# Reading a Nanobody Interface on a DUF4864 Domain Protein

One glutamate on a strand of this target makes a good place to start. It is acidic, it lies close to two other acids, and a greasy strand surface and a lysine are nearby. What should a binder place against such a mixture?

The target is a DUF4864 domain-containing protein from Hyphomicrobiales, and the binder is a nanobody. All structures and all effects on binding described here come from a prediction model; none has been measured at the bench, so whether any design really binds is unknown.

Target sequence: MRIPASPCILACLAFTSPLCAHAQSDEDQTQVRTIISRQIAAFEHDDSTAAYSFAAPVLRQAFPTPEDFMASVRSGYSPIYRPKSYSFDGFRTAEGKFIQGVEILGQDGTYWEALYTLVRQDDGTWKIAGCLLVKTAAISA

Starting nanobody, the first reference: EVQLVESGGGLVQTGDSLRLSCAASGSTSGINVVAWFRQAPGKQRELVARVVVDILTRYADFAKVRFTISRDTAKQTVYLQMSSLRPEDTAVYYCAVVQGIDDYWGQGTQVTVSS

Numbering runs sequentially along each chain. The glutamate is target E103, and its acidic companions are D89 and E113. In the starting model, binder R50 forms salt bridges with all three, and R58 with D89 and E103. Binder V52, V53, I55 and L56 cover the apolar strand surface around target L115, while CDR3 lies against target K135.

## CDR1, CDR2 and CDR3 around T136, L115 and K135

Q: What happens to the reference with V33N in CDR1 and I101D in CDR3?

A: The mutant scores far below the reference, which stays as it is. V33 packs against target T136, and I101 packs against K135 while its backbone hydrogen-bonds there. With N33 and D101 the model finds no dependable placement. Both mutations swap an apolar side chain for a polar or charged one, which probably costs packing, but the pair cannot be separated.

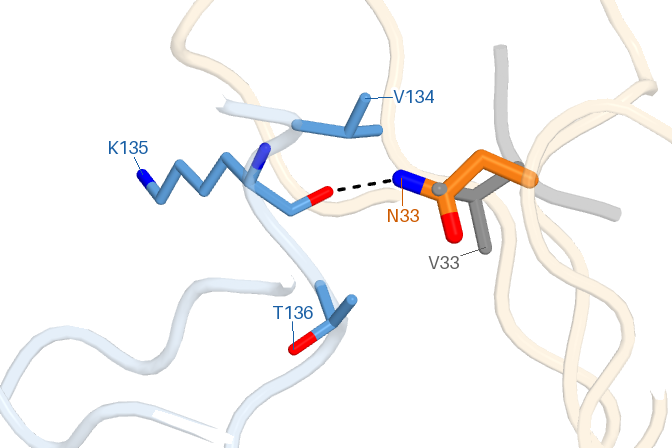
Close-up of V33N, with the old side chain in gray, the new one in orange and target residues V134, K135 and T136 in blue. Here and below, any dashes link polar atoms that lie close in one sampled model; the discussion ignores those that don't recur across predictions.

Q: How does the same reference take L56F in CDR2 together with G100S and I101V in CDR3?

A: This mutant scores below the reference, a plain predicted loss, and is not carried forward. L56 sits on target F91, E113 and L115, G100 only grazes K135, and I101 holds K135. None of the three replacements settles into a trustworthy pose. A bulkier ring at 56 and a shorter side chain at 101 may both fit poorly, though neither can be blamed alone.

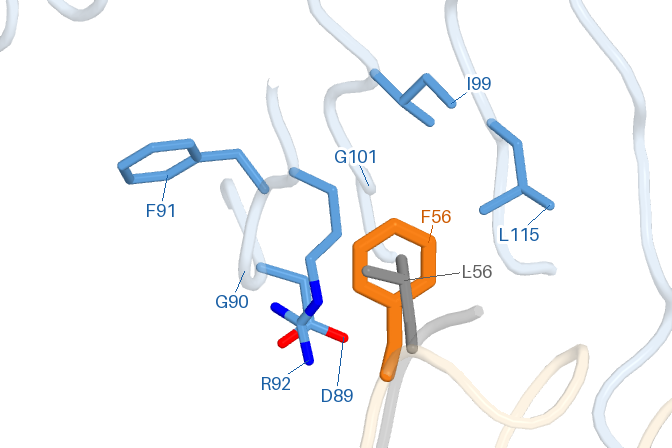
Close-up of L56F, with target residues D89, G90, F91, R92, I99, G101 and L115.

Q: Can three apolar residues trade for other apolar ones, as V33I, V52M and V98L?

A: The predicted loss is large, and the reference stands. V33 touches target T136, V52 packs on E113 and V134, and V98 packs on K135; after the change, no contact can be read with confidence. Greasiness is kept while size grows at all three positions, so crowding is a plausible reason, with no single mutation singled out.

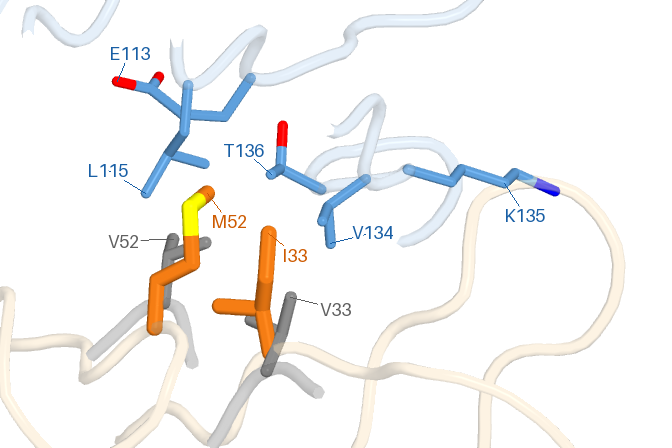
Close-up of V52M and V33I laid onto the earlier design's pose, with target residues E113, L115, V134, K135 and T136.

Q: What if L56F and I101V are made together, leaving G100 alone?

A: The mutant scores far below the reference, which is kept. The modelled contacts of L56 with F91, E113 and L115, and of I101 with K135, give way to an uncertain pose. This is a larger drop than when G100S is also present, so that serine may soften the loss slightly; the contacts do not show how.

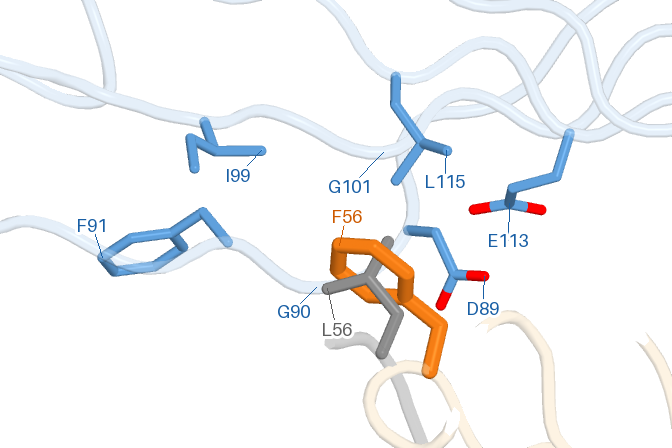
Close-up of L56F, with target residues D89, G90, F91, I99, G101, E113 and L115.

## CDR2 over the acids and the strands

Q: What do R50P in CDR2 and A96G in CDR3 do to the reference?

A: They take it far below its former score, so neither is kept. R50 is the residue that bridges target D89, E103 and E113, while A96 has no steady contact with the target. Proline carries no charge to offer three acids, which likely matters, although A96G comes along and the new pose is unreliable.

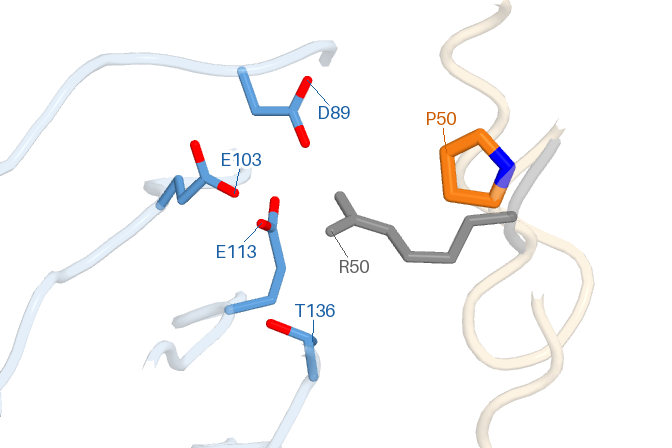
Close-up of R50P laid onto the earlier design's pose, with target residues D89, E103, E113 and T136.

Q: And I55F with L56S in CDR2, plus G100Y in CDR3?

A: A large predicted loss follows; the reference does not change. I55 packs on target L115 and its backbone hydrogen-bonds to R92, L56 covers F91, E113 and L115, and G100 lies at the margin near K135. No replacement gets a reliable position. Serine is small and polar where leucine meets apolar neighbours, a likely cost, but the three mutations remain entangled.

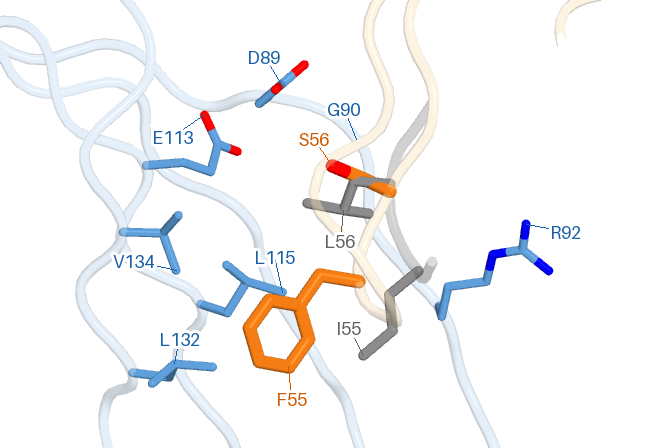
Close-up of I55F and L56S laid onto the earlier design's pose, with target residues D89, G90, R92, E113, L115, L132 and V134.

Q: What if the charge at 50 is reversed, as R50E, alongside V52L?

A: Again the mutant lands far below the reference, and the reference is retained. R50 pairs with three target acids, and V52 packs on E113 and V134. A glutamate at 50 would face those acids with like charge, so repulsion is a reasonable inference; V52L may contribute too, and the model commits to no pose.

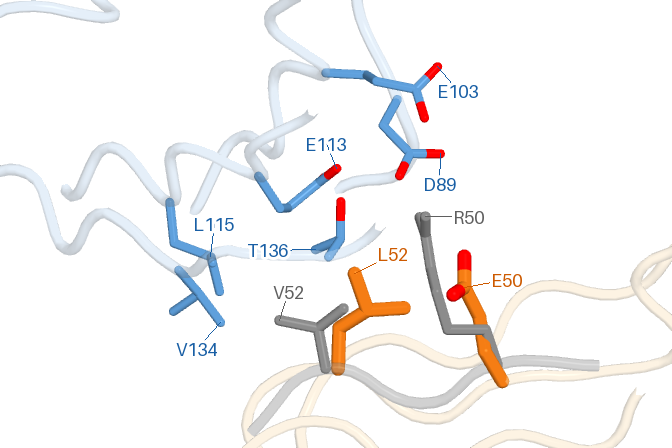
Close-up of V52L and R50E laid onto the earlier design's pose, with target residues D89, E103, E113, L115, V134 and T136.

## CDR3 beside K135

Q: Does an acid near a lysine help, as G100E on its own?

A: The mutant scores level with the reference, which is kept. G100 makes only slight contact with target K135, and E100 makes no steady contact at all. Opposite charges could attract here, but no such pairing appears in the model. Elsewhere, R50 gains packing on I139 and I101 loses its backbone hydrogen bond to K135, with no net predicted effect.

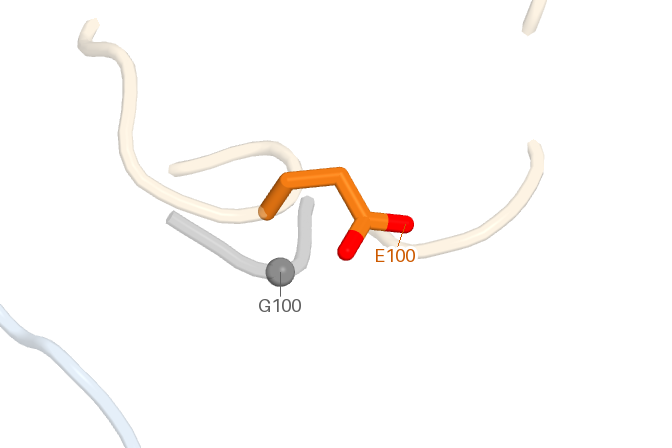
Close-up of G100E, with no target residue close enough to be drawn.

Q: What does the single mutation I101M do?

A: It scores above the reference and becomes the new reference. I101 packs on target K135 and bonds to it through its backbone; M101 keeps both and adds packing on W112. The longer apolar side chain probably reaches the tryptophan, which would outweigh the loss of L56's contact with E113.

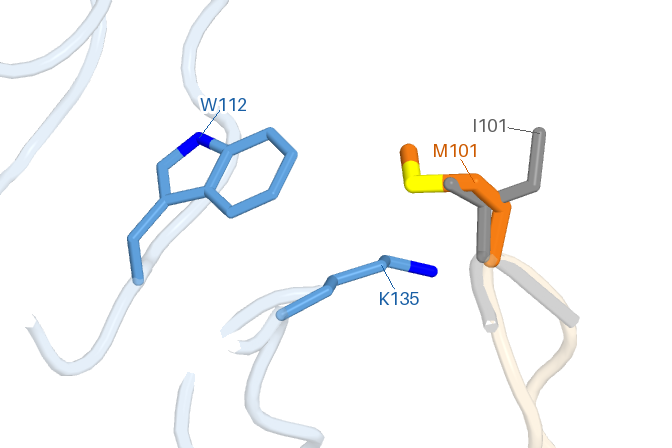
Close-up of I101M, with target residues W112 and K135.

## CDR2 across F91, R92 and L115

Q: With M101 in place, how does L56Y fare alone?

A: Far below the reference, so L56 remains. Here the leucine packs on target F91 and L115, and Y56 has no pose to rely on. Tyrosine is larger and carries a polar hydroxyl, so a poor fit beside these apolar residues is the likely cause.

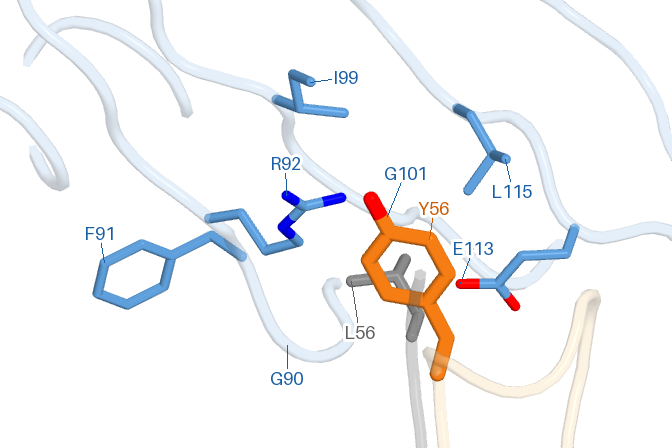
Close-up of L56Y, with target residues G90, F91, R92, I99, G101, E113 and L115.

Q: What follows from V53E and R58S, both in CDR2?

A: A predicted gain, and the pair enters the reference. V53 packs on target L115; E53 packs on L132 and V134 instead. R58 gives up its salt bridge with E103, and S58 hydrogen-bonds to D89. V52 now reaches L115, L56 reaches G90, and M101 loses its backbone bond to K135. These contacts do not clearly explain the gain, nor which mutation brings it.

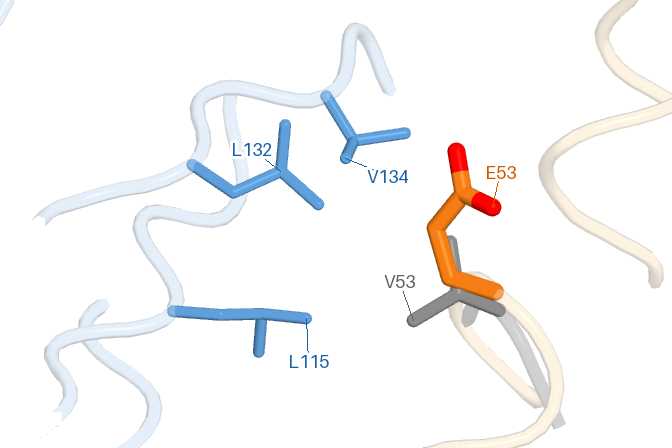
Close-up of V53E, with target residues L115, L132 and V134.

Q: Can position 55 carry a large aromatic, as I55W?

A: Yes: the mutant scores above the reference and replaces it. I55 packs on target I99 and L115 and hydrogen-bonds to R92 through its backbone. W55 drops that bond and L115, but packs on F91, R92 and I99. Its broad aromatic surface likely suits F91 and R92. L56 shifts from F91 towards E113, and V52 and E53 each lose one contact.

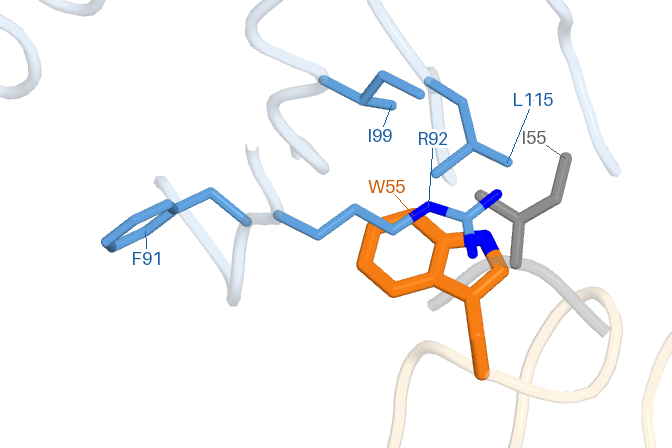
Close-up of I55W, with target residues F91, R92, I99 and L115.

## CDR3 and CDR2 against the target's two sides

Q: What does V98I do by itself in CDR3?

A: It scores below the reference and is not adopted. V98 packs on target K135, T136 and A137; I98 keeps the first two and loses A137, while V33 loses T136. N32 gains V134, and M101 regains its backbone bond to K135. The extra bulk may disturb the packing around T136.

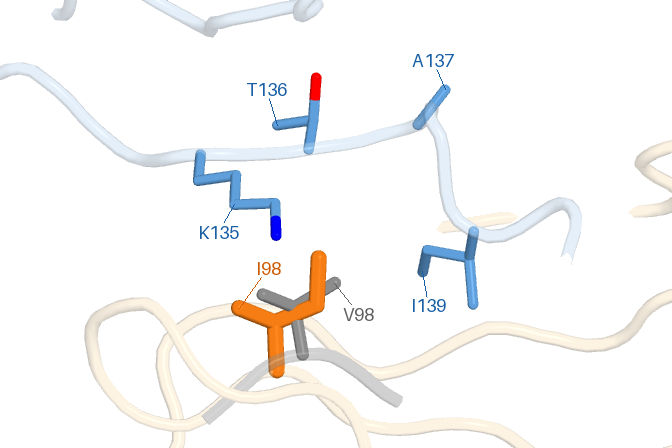
Close-up of V98I, with target residues K135, T136, A137 and I139.

Q: Suppose E53V, W55I and M101L are combined?

A: The mutant falls far below the reference, which holds. V53 packs on target L132 rather than L115 and V134. I55 recovers the backbone bond to R92 and keeps I99, but loses packing on F91 and R92. L101 still meets W112 and K135. Less aromatic surface at 55 may hurt, yet these modest changes do not account for so large a loss.

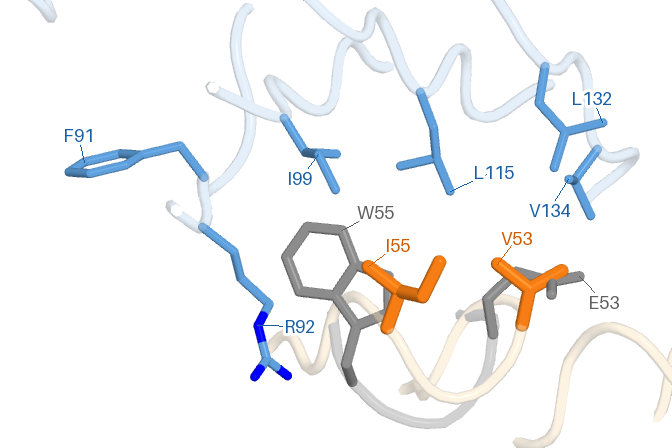
Close-up of W55I and E53V, with target residues F91, R92, I99, L115, L132 and V134.

## CDR1 at T136 and its neighbours

Q: What if V33Y is the only mutation?

A: The score drops far below the reference, and V33 stays. The valine packs on target T136, while Y33 gets no confident placement. Tyrosine is much larger, so in these surroundings it may lack room.

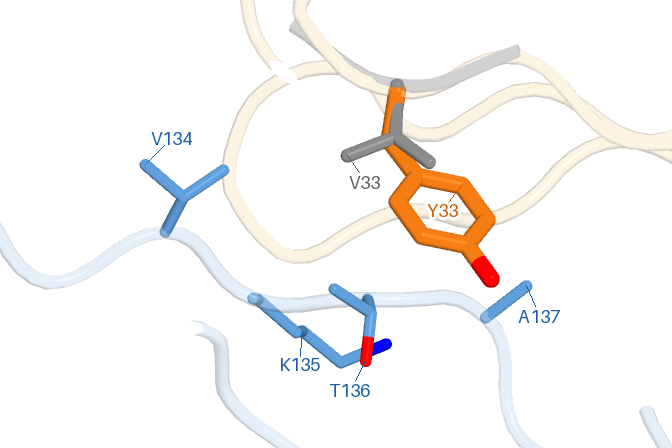
Close-up of V33Y laid onto the earlier design's pose, with target residues V134, K135, T136 and A137.

Q: How about V52F and L56F in CDR2 with A96V in CDR3?

A: Another large predicted loss; the reference is unchanged. V52 packs on target E113 and V134, L56 on D89, G90 and E113, and A96 just brushes A137. The model cannot place the replacements reliably. Two added rings probably crowd CDR2, but A96V cannot be ruled out.

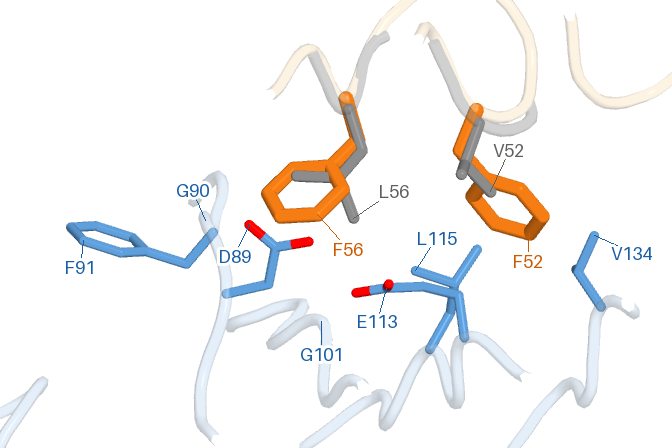
Close-up of L56F and V52F laid onto the earlier design's pose, with target residues D89, G90, F91, G101, E113, L115 and V134.

Q: Does V33Y behave differently beside S58R and A96L?

A: It does: this mutant scores above the reference and takes its place. Y33 packs on target T136 as V33 did, L96 stays at the edge of A137, and R58 forms salt bridges with D89 and E103. Restored charge pairing plausibly helps, though A96L may also matter. N32 gains V134 and L47 pairs with I139 backbone to backbone, while R50 and V98 lose contacts at T136.

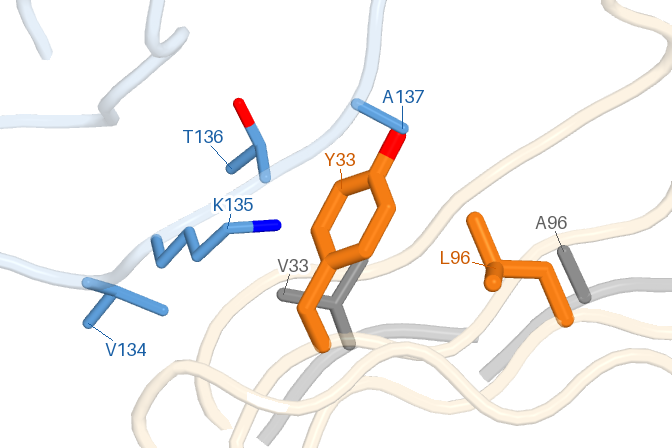
Close-up of V33Y and A96L, with target residues V134, K135, T136 and A137.

Q: What do S29D in CDR1, E53I in CDR2 and V98I in CDR3 do together?

A: They score above the reference, and all three are kept. D29, like S29, has no steady target contact. I53 packs on target L115 but not on L132, and I98 adds T136 to K135. The added apolar packing at 98 may help, but the share of each mutation is unknown.

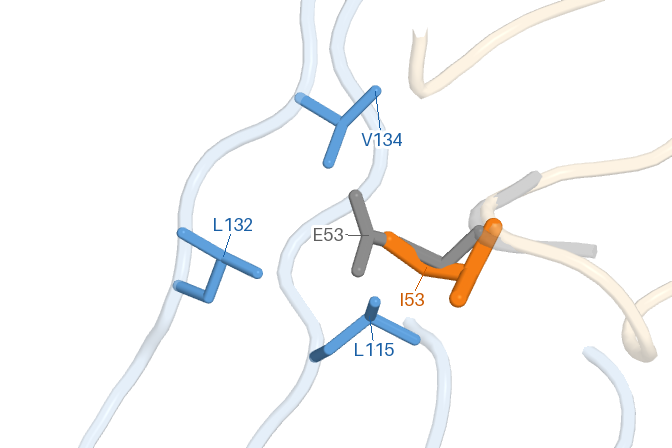
Close-up of E53I, with target residues L115, L132 and V134.

## The assembled interface

This last mutant is the overall best, and its predicted score is far above that of the starting design.

Final nanobody: EVQLVESGGGLVQTGDSLRLSCAASGSTDGINYVAWFRQAPGKQRELVARVVIDWLTRYADFAKVRFTISRDTAKQTVYLQMSSLRPEDTAVYYCLVIQGMDDYWGQGTQVTVSS

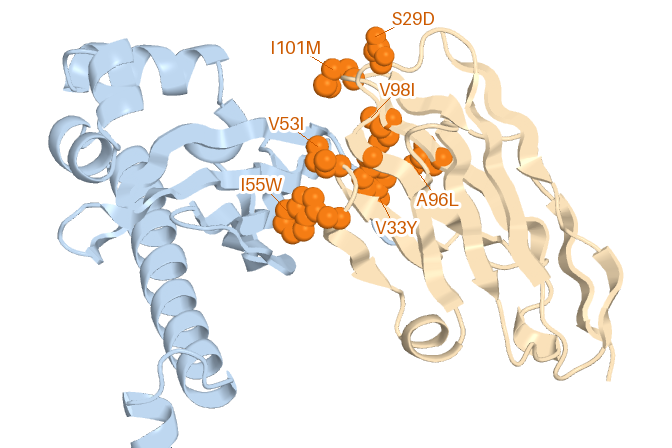
The whole final complex, with the target in pale blue, the binder in pale orange and the side chains that differ from the start as orange spheres.

## What this target wants from a binder

The predictions favor a positive charge facing the acids D89, E103 and E113. R50 bridges all three in the final model, and both mutants that lose it score far lower, though each carries a second mutation. R58 adds bridges to D89 and E103, yet serine is tolerated there in one improved mutant, so this arginine looks helpful rather than essential.

Beside the acids, keep L56: tyrosine alone brings a large predicted loss, and phenylalanine or serine fares poorly in company. Keep V52 as well, with less certainty, since its larger replacements were only tried alongside other mutations. Position 55 favors tryptophan over F91, R92 and I99. Position 53 is permissive but dependent on context, having held valine, glutamate and isoleucine in successive references.

Near K135 and W112, a long, flexible apolar side chain such as M101 is favored. Position 100 gains nothing from an acid. At T136, judge residues 33 and 98 with their neighbours: V33Y and V98I each score lower alone, yet each belongs to an improved combination.

The predictions therefore advise against removing the positive charge at 50, enlarging L56 to an aromatic, or dismissing a mutation at 33 or 98 on the strength of one background.